Researcher: The target is UPF0102 protein DD619_00175 from Alphaproteobacteria: MNNYHSGKWAEFLARMYLRLHGYRIIAKNITVGRGTTAGEIDIIACRHKCLVFAEVKKRRTLDEAAYAITRKQQLRLIKGAEVFAGSHPEYKNYDLRFDAILVRLPFTVKHLPNAWTA

The starting minibinder is: NEDEEKEEEKKEIQEQIKLLRKIAKSGDEEKKEIAFEMLFARIFMAFEQFEEKEEKYSEEKKKKMEELKKEFEKEDITLKELIDIYADAFKIIQ

Modelled complex:
Amino acid sequence: MNNYHSGKWAEFLARMYLRLHGYRIIAKNITVGRGTTAGEIDIIACRHKCLVFAEVKKRRTLDEAAYAITRKQQLRLIKGAEVFAGSHPEYKNYDLRFDAILVRLPFTVKHLPNAWTA
Amino acid sequence: NEDEEKEEEKKEIQEQIKLLRKIAKSGDEEKKEIAFEMLFARIFMAFEQFEEKEEKYSEEKKKKMEELKKEFEKEDITLKELIDIYADAFKIIQ
């Protein structure tokens, strides 16, 4: 299985995992923000008045310490999430949360709630 | 430590299988469909992973995997059967 296909499968499995745990998938592979601050968010989901912005990482190991997203990228994603929430008033009373989902095909999905914060 | 990490992963997969069996017995048709699609994809990927590393497995494991493939290709396969195939594939590959 090549990297492109395994990446698509990892994102698919992450979305299915979230749905099985009660999340509703709102968007996938969405660009948020503009210009040099634009970032792509793998999954936007919601549950219990929480709007979740999740990043999917396909790994050969589930080493959480190897999950590296720079603070600069985190801030871009945080700003993009605020723009998304601001343009969708149906979520204005929702908490925002940033998650990581680590996938080791084919068996393992590890969901890390609150993987980064503002 | 590696032994604790391996045991934790096994427990997570066992918990996942337990959840899937609970879903299969429920009346939640939406979750059953989600589980079916997810398991179908995971089993297919498990077969590909096994084939990529086939030389590392015993002839006994190769025979068991071929039996699982035949079960997987059955028409009108049920969610319960997919869960059983998934669980068996994990035991073979781990």

Modeller: All structures and binding outcomes here are computed predictions, not laboratory measurements.

Researcher: What do A41P, M45F and E75K do together in the binder?

Modeller: The variant is predicted to bind worse than the start. Positions 41 and 45 lie in helix 2, and 75 in a loop. Proline could disrupt the helix, but neither design is placed reliably on the target, so contacts offer no explanation.

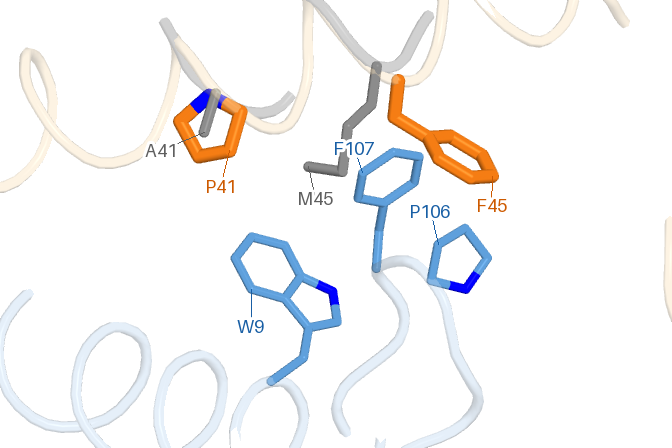
M45F and A41P near target W9, P106 and F107, with the old binder overlaid on the new pose, old side chains gray, new ones orange and target residues blue. These views use one predicted model apiece and draw its polar contacts as dashes; the text counts only contacts that most of the models share.

Researcher: And M45Y alone?

Modeller: Predicted affinity is lower than for the start. With the aromatic ring in place of methionine, the binding position remains uncertain.

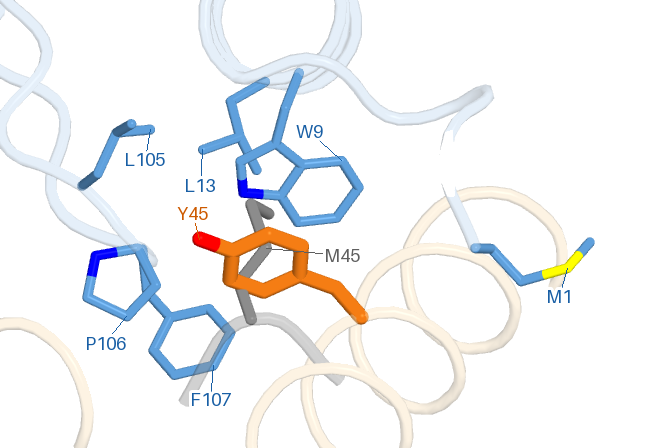
M45Y with target M1, W9, L13 and L105.

Researcher: What about K31M, also in helix 2?

Modeller: Predicted affinity decreases. The substitution removes a positive charge, but there is no dependable interface to interpret.

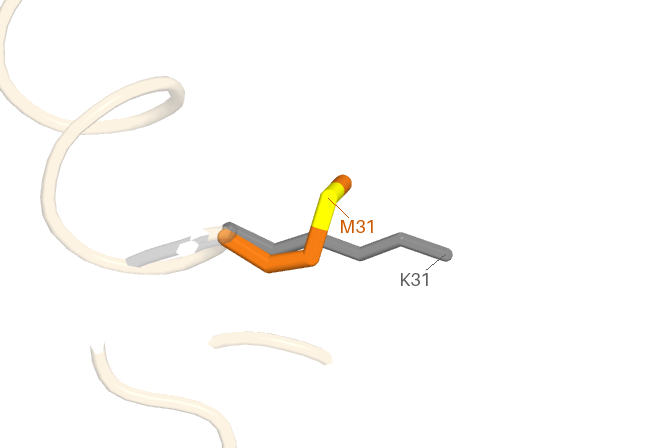
K31M, with the old binder overlaid on the new pose and no target residue near enough to draw.

Researcher: How does M38W fare?

Modeller: It is predicted to bind worse. This bulkier side chain in helix 2 also leaves the placement unresolved, so the start remains the best design so far.

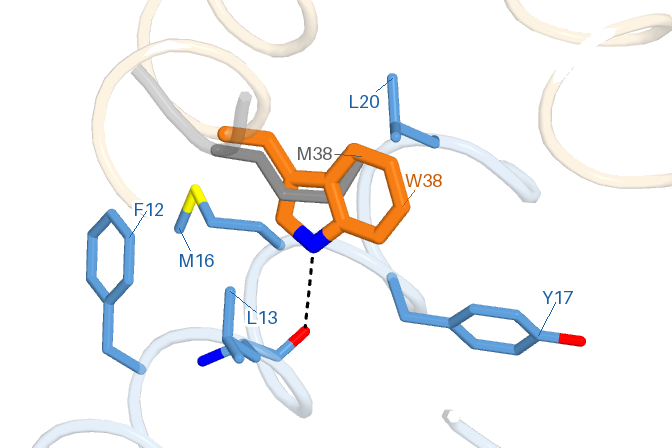
M38W with target F12, L13, M16 and Y17.

Researcher: What happens with L20Q, Y86F and I93M?

Modeller: Predicted affinity increases greatly, and a credible complex appears. Binder F86 and M93, in helix 4, both rest against target F107, while Q20 in helix 1 makes no consistent contact. Losing the tyrosine hydroxyl and gaining a flexible methionine may suit that nonpolar ring, though no single substitution can be credited. This becomes the best design so far.

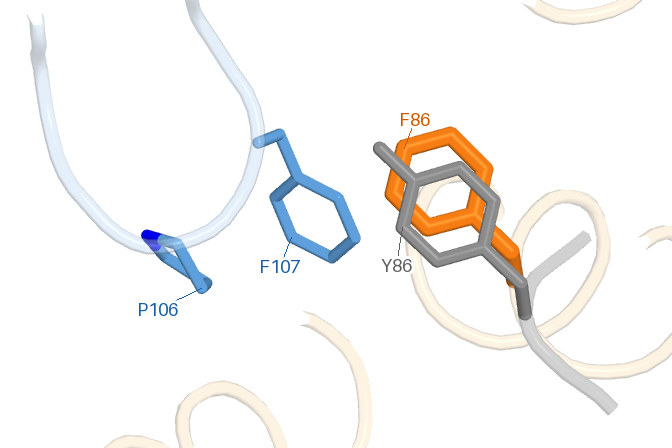
Y86F with target P106 and F107.

Researcher: On that design, what do E9Y, K31M and M45A do?

Modeller: The variant is predicted to bind far worse and has no reliable placement. Beforehand, binder E9 in helix 1 contacts target L62, forms a salt bridge with R104 and hydrogen-bonds to T108. Binder K31 lies against target L20, and M45 against target M1, W9 and L105. Tyrosine cannot supply the charge, and alanine has little reach, but their effects cannot be separated.

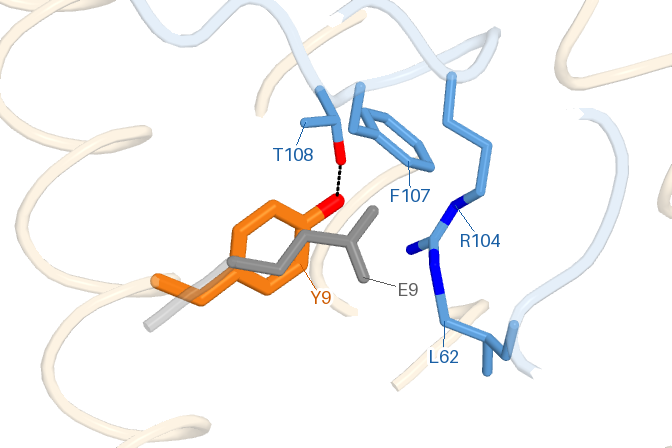
E9Y with target L62, R104 and T108.

Researcher: What does M45Y do in this background?

Modeller: Predicted affinity is lower. Tyrosine keeps methionine's contacts with target M1, W9 and L105 and adds S6 and P106, while binder M38 reaches target L20. The added contacts do not explain the decline. Perhaps a flexible side chain fits here more comfortably than a rigid ring.

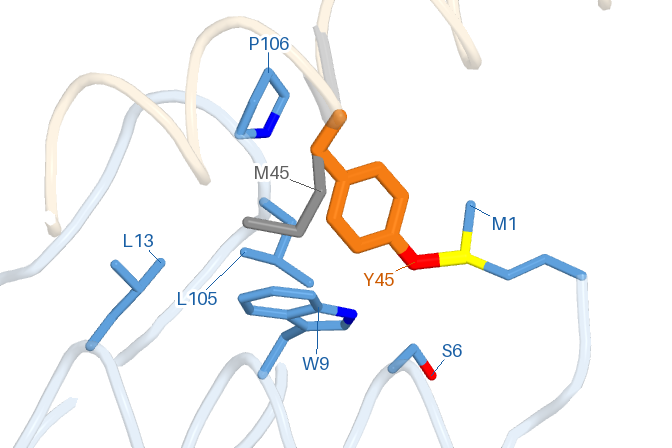
M45Y with target M1, S6, W9, L105 and P106.

Researcher: And E37L, in helix 2?

Modeller: Predicted affinity decreases sharply, and the binder's position becomes uncertain. The glutamate only grazes target F12, so that contact hardly accounts for it. A nonpolar neighbor on the target evidently does not guarantee that leucine will help.

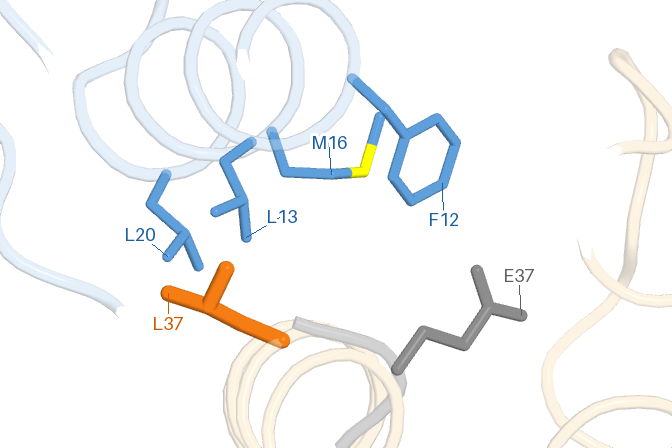
E37L with target F12, L13, M16 and L20.

Researcher: How about E12T, in helix 1?

Modeller: Predicted affinity is about the same. Glutamate brushes target Y17, V109 and K110, whereas the shorter threonine settles against T108. Binder E9 also fits closer to target R104, and binder I13 meets target T108. With no clear gain, the substitution is not kept.

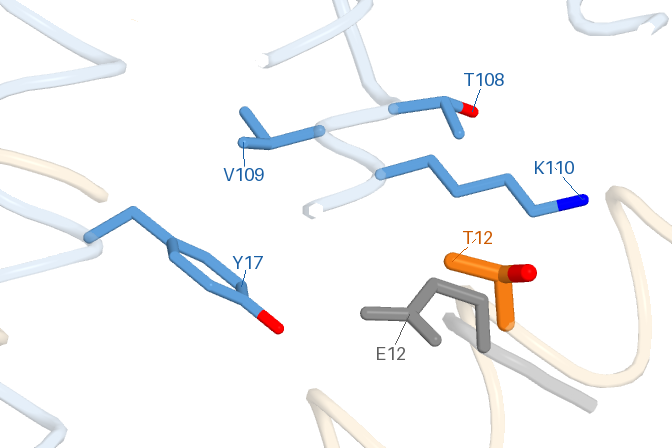
E12T with target Y17, T108, V109 and K110.

Researcher: What does A46F do?

Modeller: It is predicted to bind much worse, with no trustworthy arrangement of the complex. This helix 2 alanine sits against target P106 and F107, which probably leave too little room for a phenyl ring.

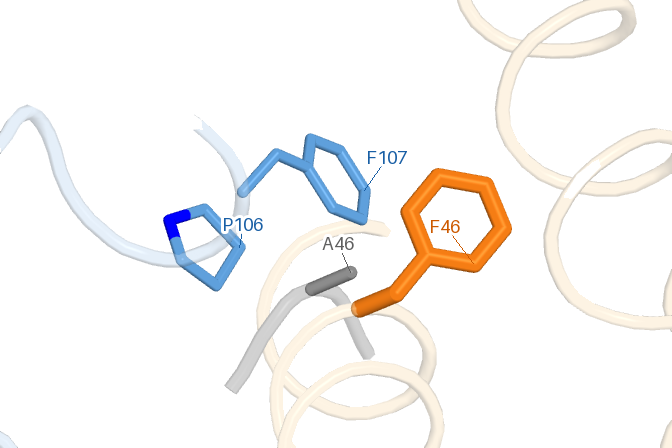
A46F with target P106 and F107.

Researcher: And A35L, in the same helix?

Modeller: Predicted affinity is essentially unchanged. Leucine turns a marginal contact with target L20 into a fuller one. Binder M38 also reaches that residue, and binder K31 hydrogen-bonds to its backbone. These additions bring no evident benefit, so alanine stays.

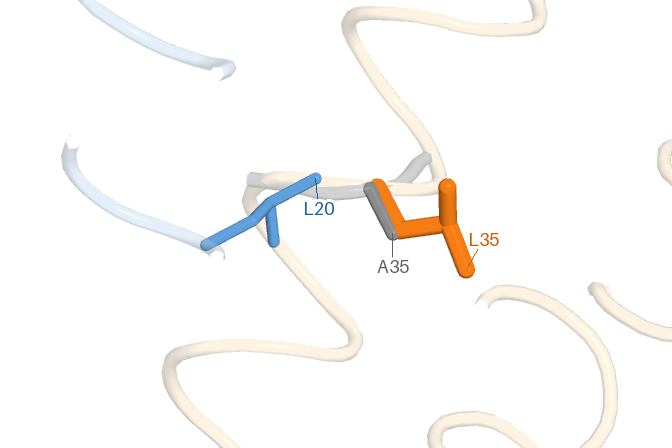
A35L with target L20.

Researcher: What about K31V?

Modeller: That variant is predicted to bind worse. Lysine lies against target L20, which valine scarcely reaches. Lost length may matter, but the longer methionine also fares worse in the starting design, so lysine's charge may contribute.

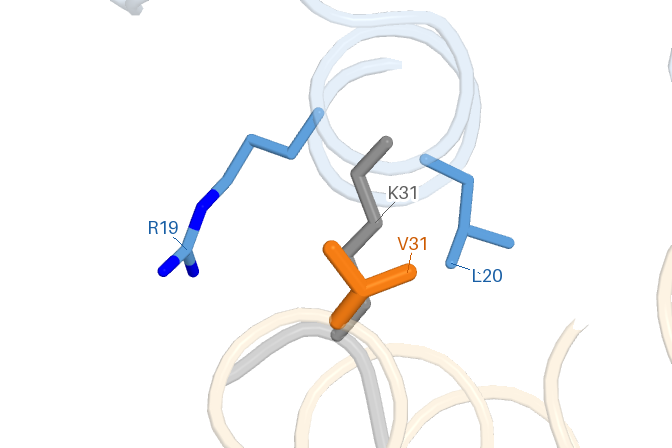
K31V with target R19 and L20.

Researcher: How does Q49Y, in helix 2, compare?

Modeller: Predicted affinity is higher. Glutamine only skims target L105 and P106, while tyrosine lies against both and against target M1. Its broad ring plausibly covers this nonpolar patch better, outweighing the loss of a hydrogen bond from binder R42 to the target P106 backbone. This is now the best design so far.

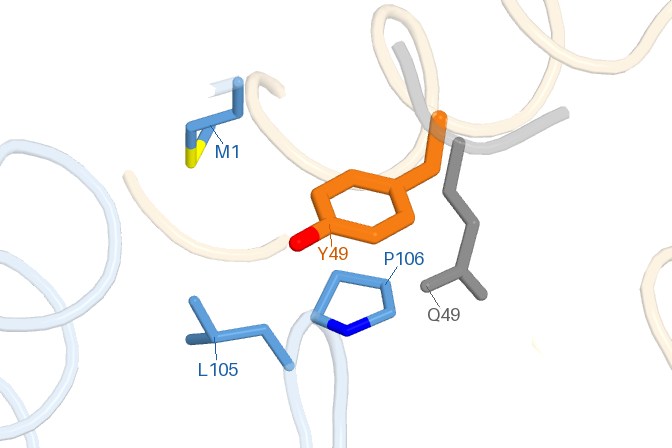
Q49Y with target M1, L105 and P106.

Researcher: With that in place, what does M38V do?

Modeller: Predicted affinity decreases steeply, and the placement is no longer dependable. Methionine spans target L13, M16 and Y17. Valine is probably too short and is less suited to a helix. Since tryptophan also fares worse in the starting design, the site may prefer a long, slender side chain.

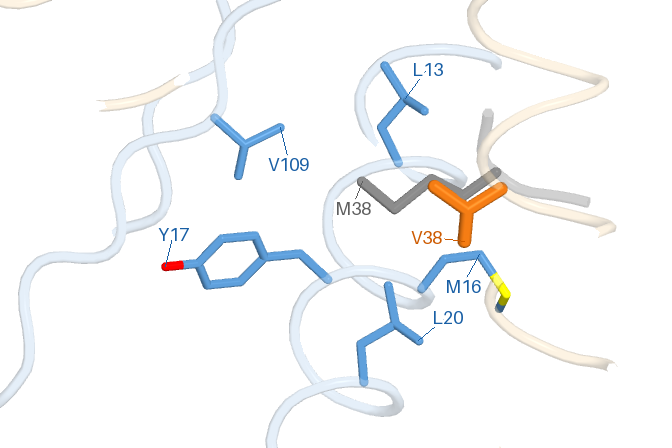
M38V with target L13, M16 and Y17.

Researcher: What about E9M, E12R and I23Y, all in helix 1?

Modeller: Together they are predicted to bind far worse, leaving the complex poorly defined. Methionine cannot make binder E9's salt bridge to target R104 or its hydrogen bond to T108. Binder E12 lightly touches target T108, V109 and K110, and arginine might repel that lysine. Binder I23 just grazes target L20. Any of the substitutions could contribute.

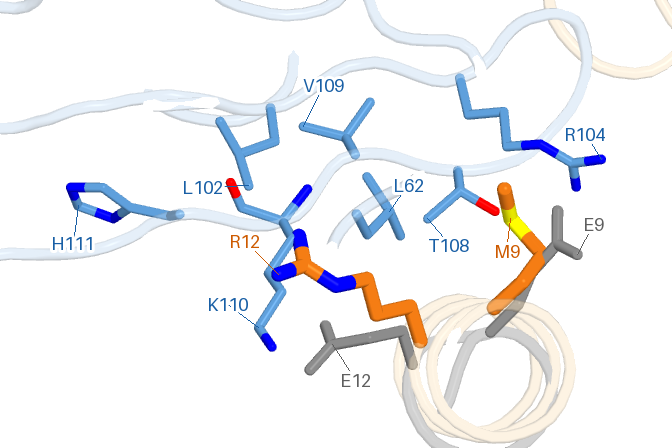
E9M and E12R near target R104, T108 and K110, with the variant overlaid on the earlier design's pose.

Researcher: And I34A, M45F and F90S?

Modeller: Predicted affinity is much lower, again without a reliable placement. Beforehand, binder I34 in helix 2 contacts target M16, R19 and L20, binder M45 meets target M1, W9, L13 and L105, and binder F90 in helix 4 rests on target F107. Alanine and serine remove nonpolar bulk while phenylalanine adds a rigid ring, and the blame cannot be apportioned.

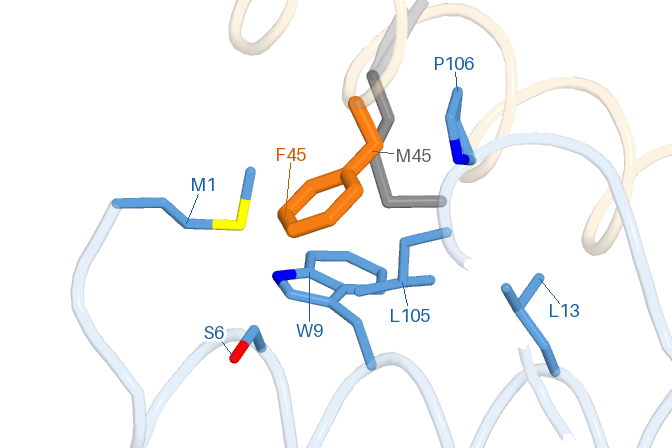
M45F with target M1, W9, L13 and L105.

Researcher: What does E12I do?

Modeller: It is predicted to bind better, and it is kept. Isoleucine replaces glutamate's glancing contacts with close ones to target T108 and K110. Binder E9, I13 and L19 gain contacts with target L62, T108 and L20, respectively, though binder Q16 loses a hydrogen bond to the target V109 backbone. Threonine makes little difference here, so isoleucine's larger nonpolar surface may be what helps, perhaps by covering the carbon chain of target K110.

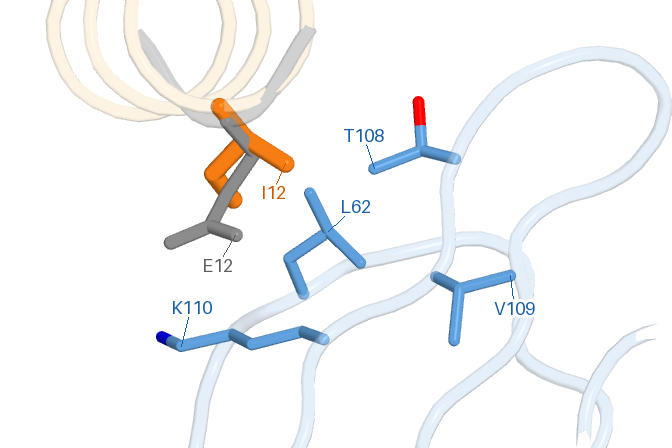
E12I with target T108, V109 and K110.

Researcher: Which design is best overall?

Modeller: The one combining E12I, L20Q, Q49Y, Y86F and I93M. It has a confidently modelled interface and is predicted to bind far better than the start.

Its sequence is: NEDEEKEEEKKIIQEQIKLQRKIAKSGDEEKKEIAFEMLFARIFMAFEYFEEKEEKYSEEKKKKMEELKKEFEKEDITLKELIDIFADAFKIMQ

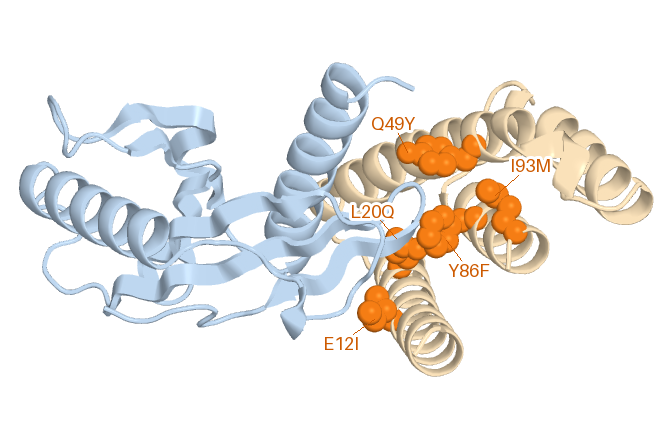
The final complex, with the target pale blue, the binder pale orange and side chains that differ from the start as orange spheres.

Researcher: What does this target want from a binder?

Modeller: The predictions favor a largely nonpolar surround for target F107, supplied by binder I13, A46, F86, A89, F90 and M93, with R42 hydrogen-bonding to its backbone. Along the target's helix, they favor flexible methionines at binder positions 38 and 45, flanked by I34 and A41. They also favor tyrosine at binder position 49, over target M1, L105 and P106, and isoleucine at binder position 12, against target T108 and K110.

Binder E8 and E9 form modelled salt bridges with target K110 and R104, respectively. Keeping E9 looks prudent, although it is only ever replaced alongside other substitutions.

In the binder, the predictions argue against a bulky ring at 46, tyrosine at 45, valine or tryptophan at 38, leucine at 37, and valine or methionine at 31. They favor side chains that fit the available space, since extra contacts alone do not reliably raise predicted affinity.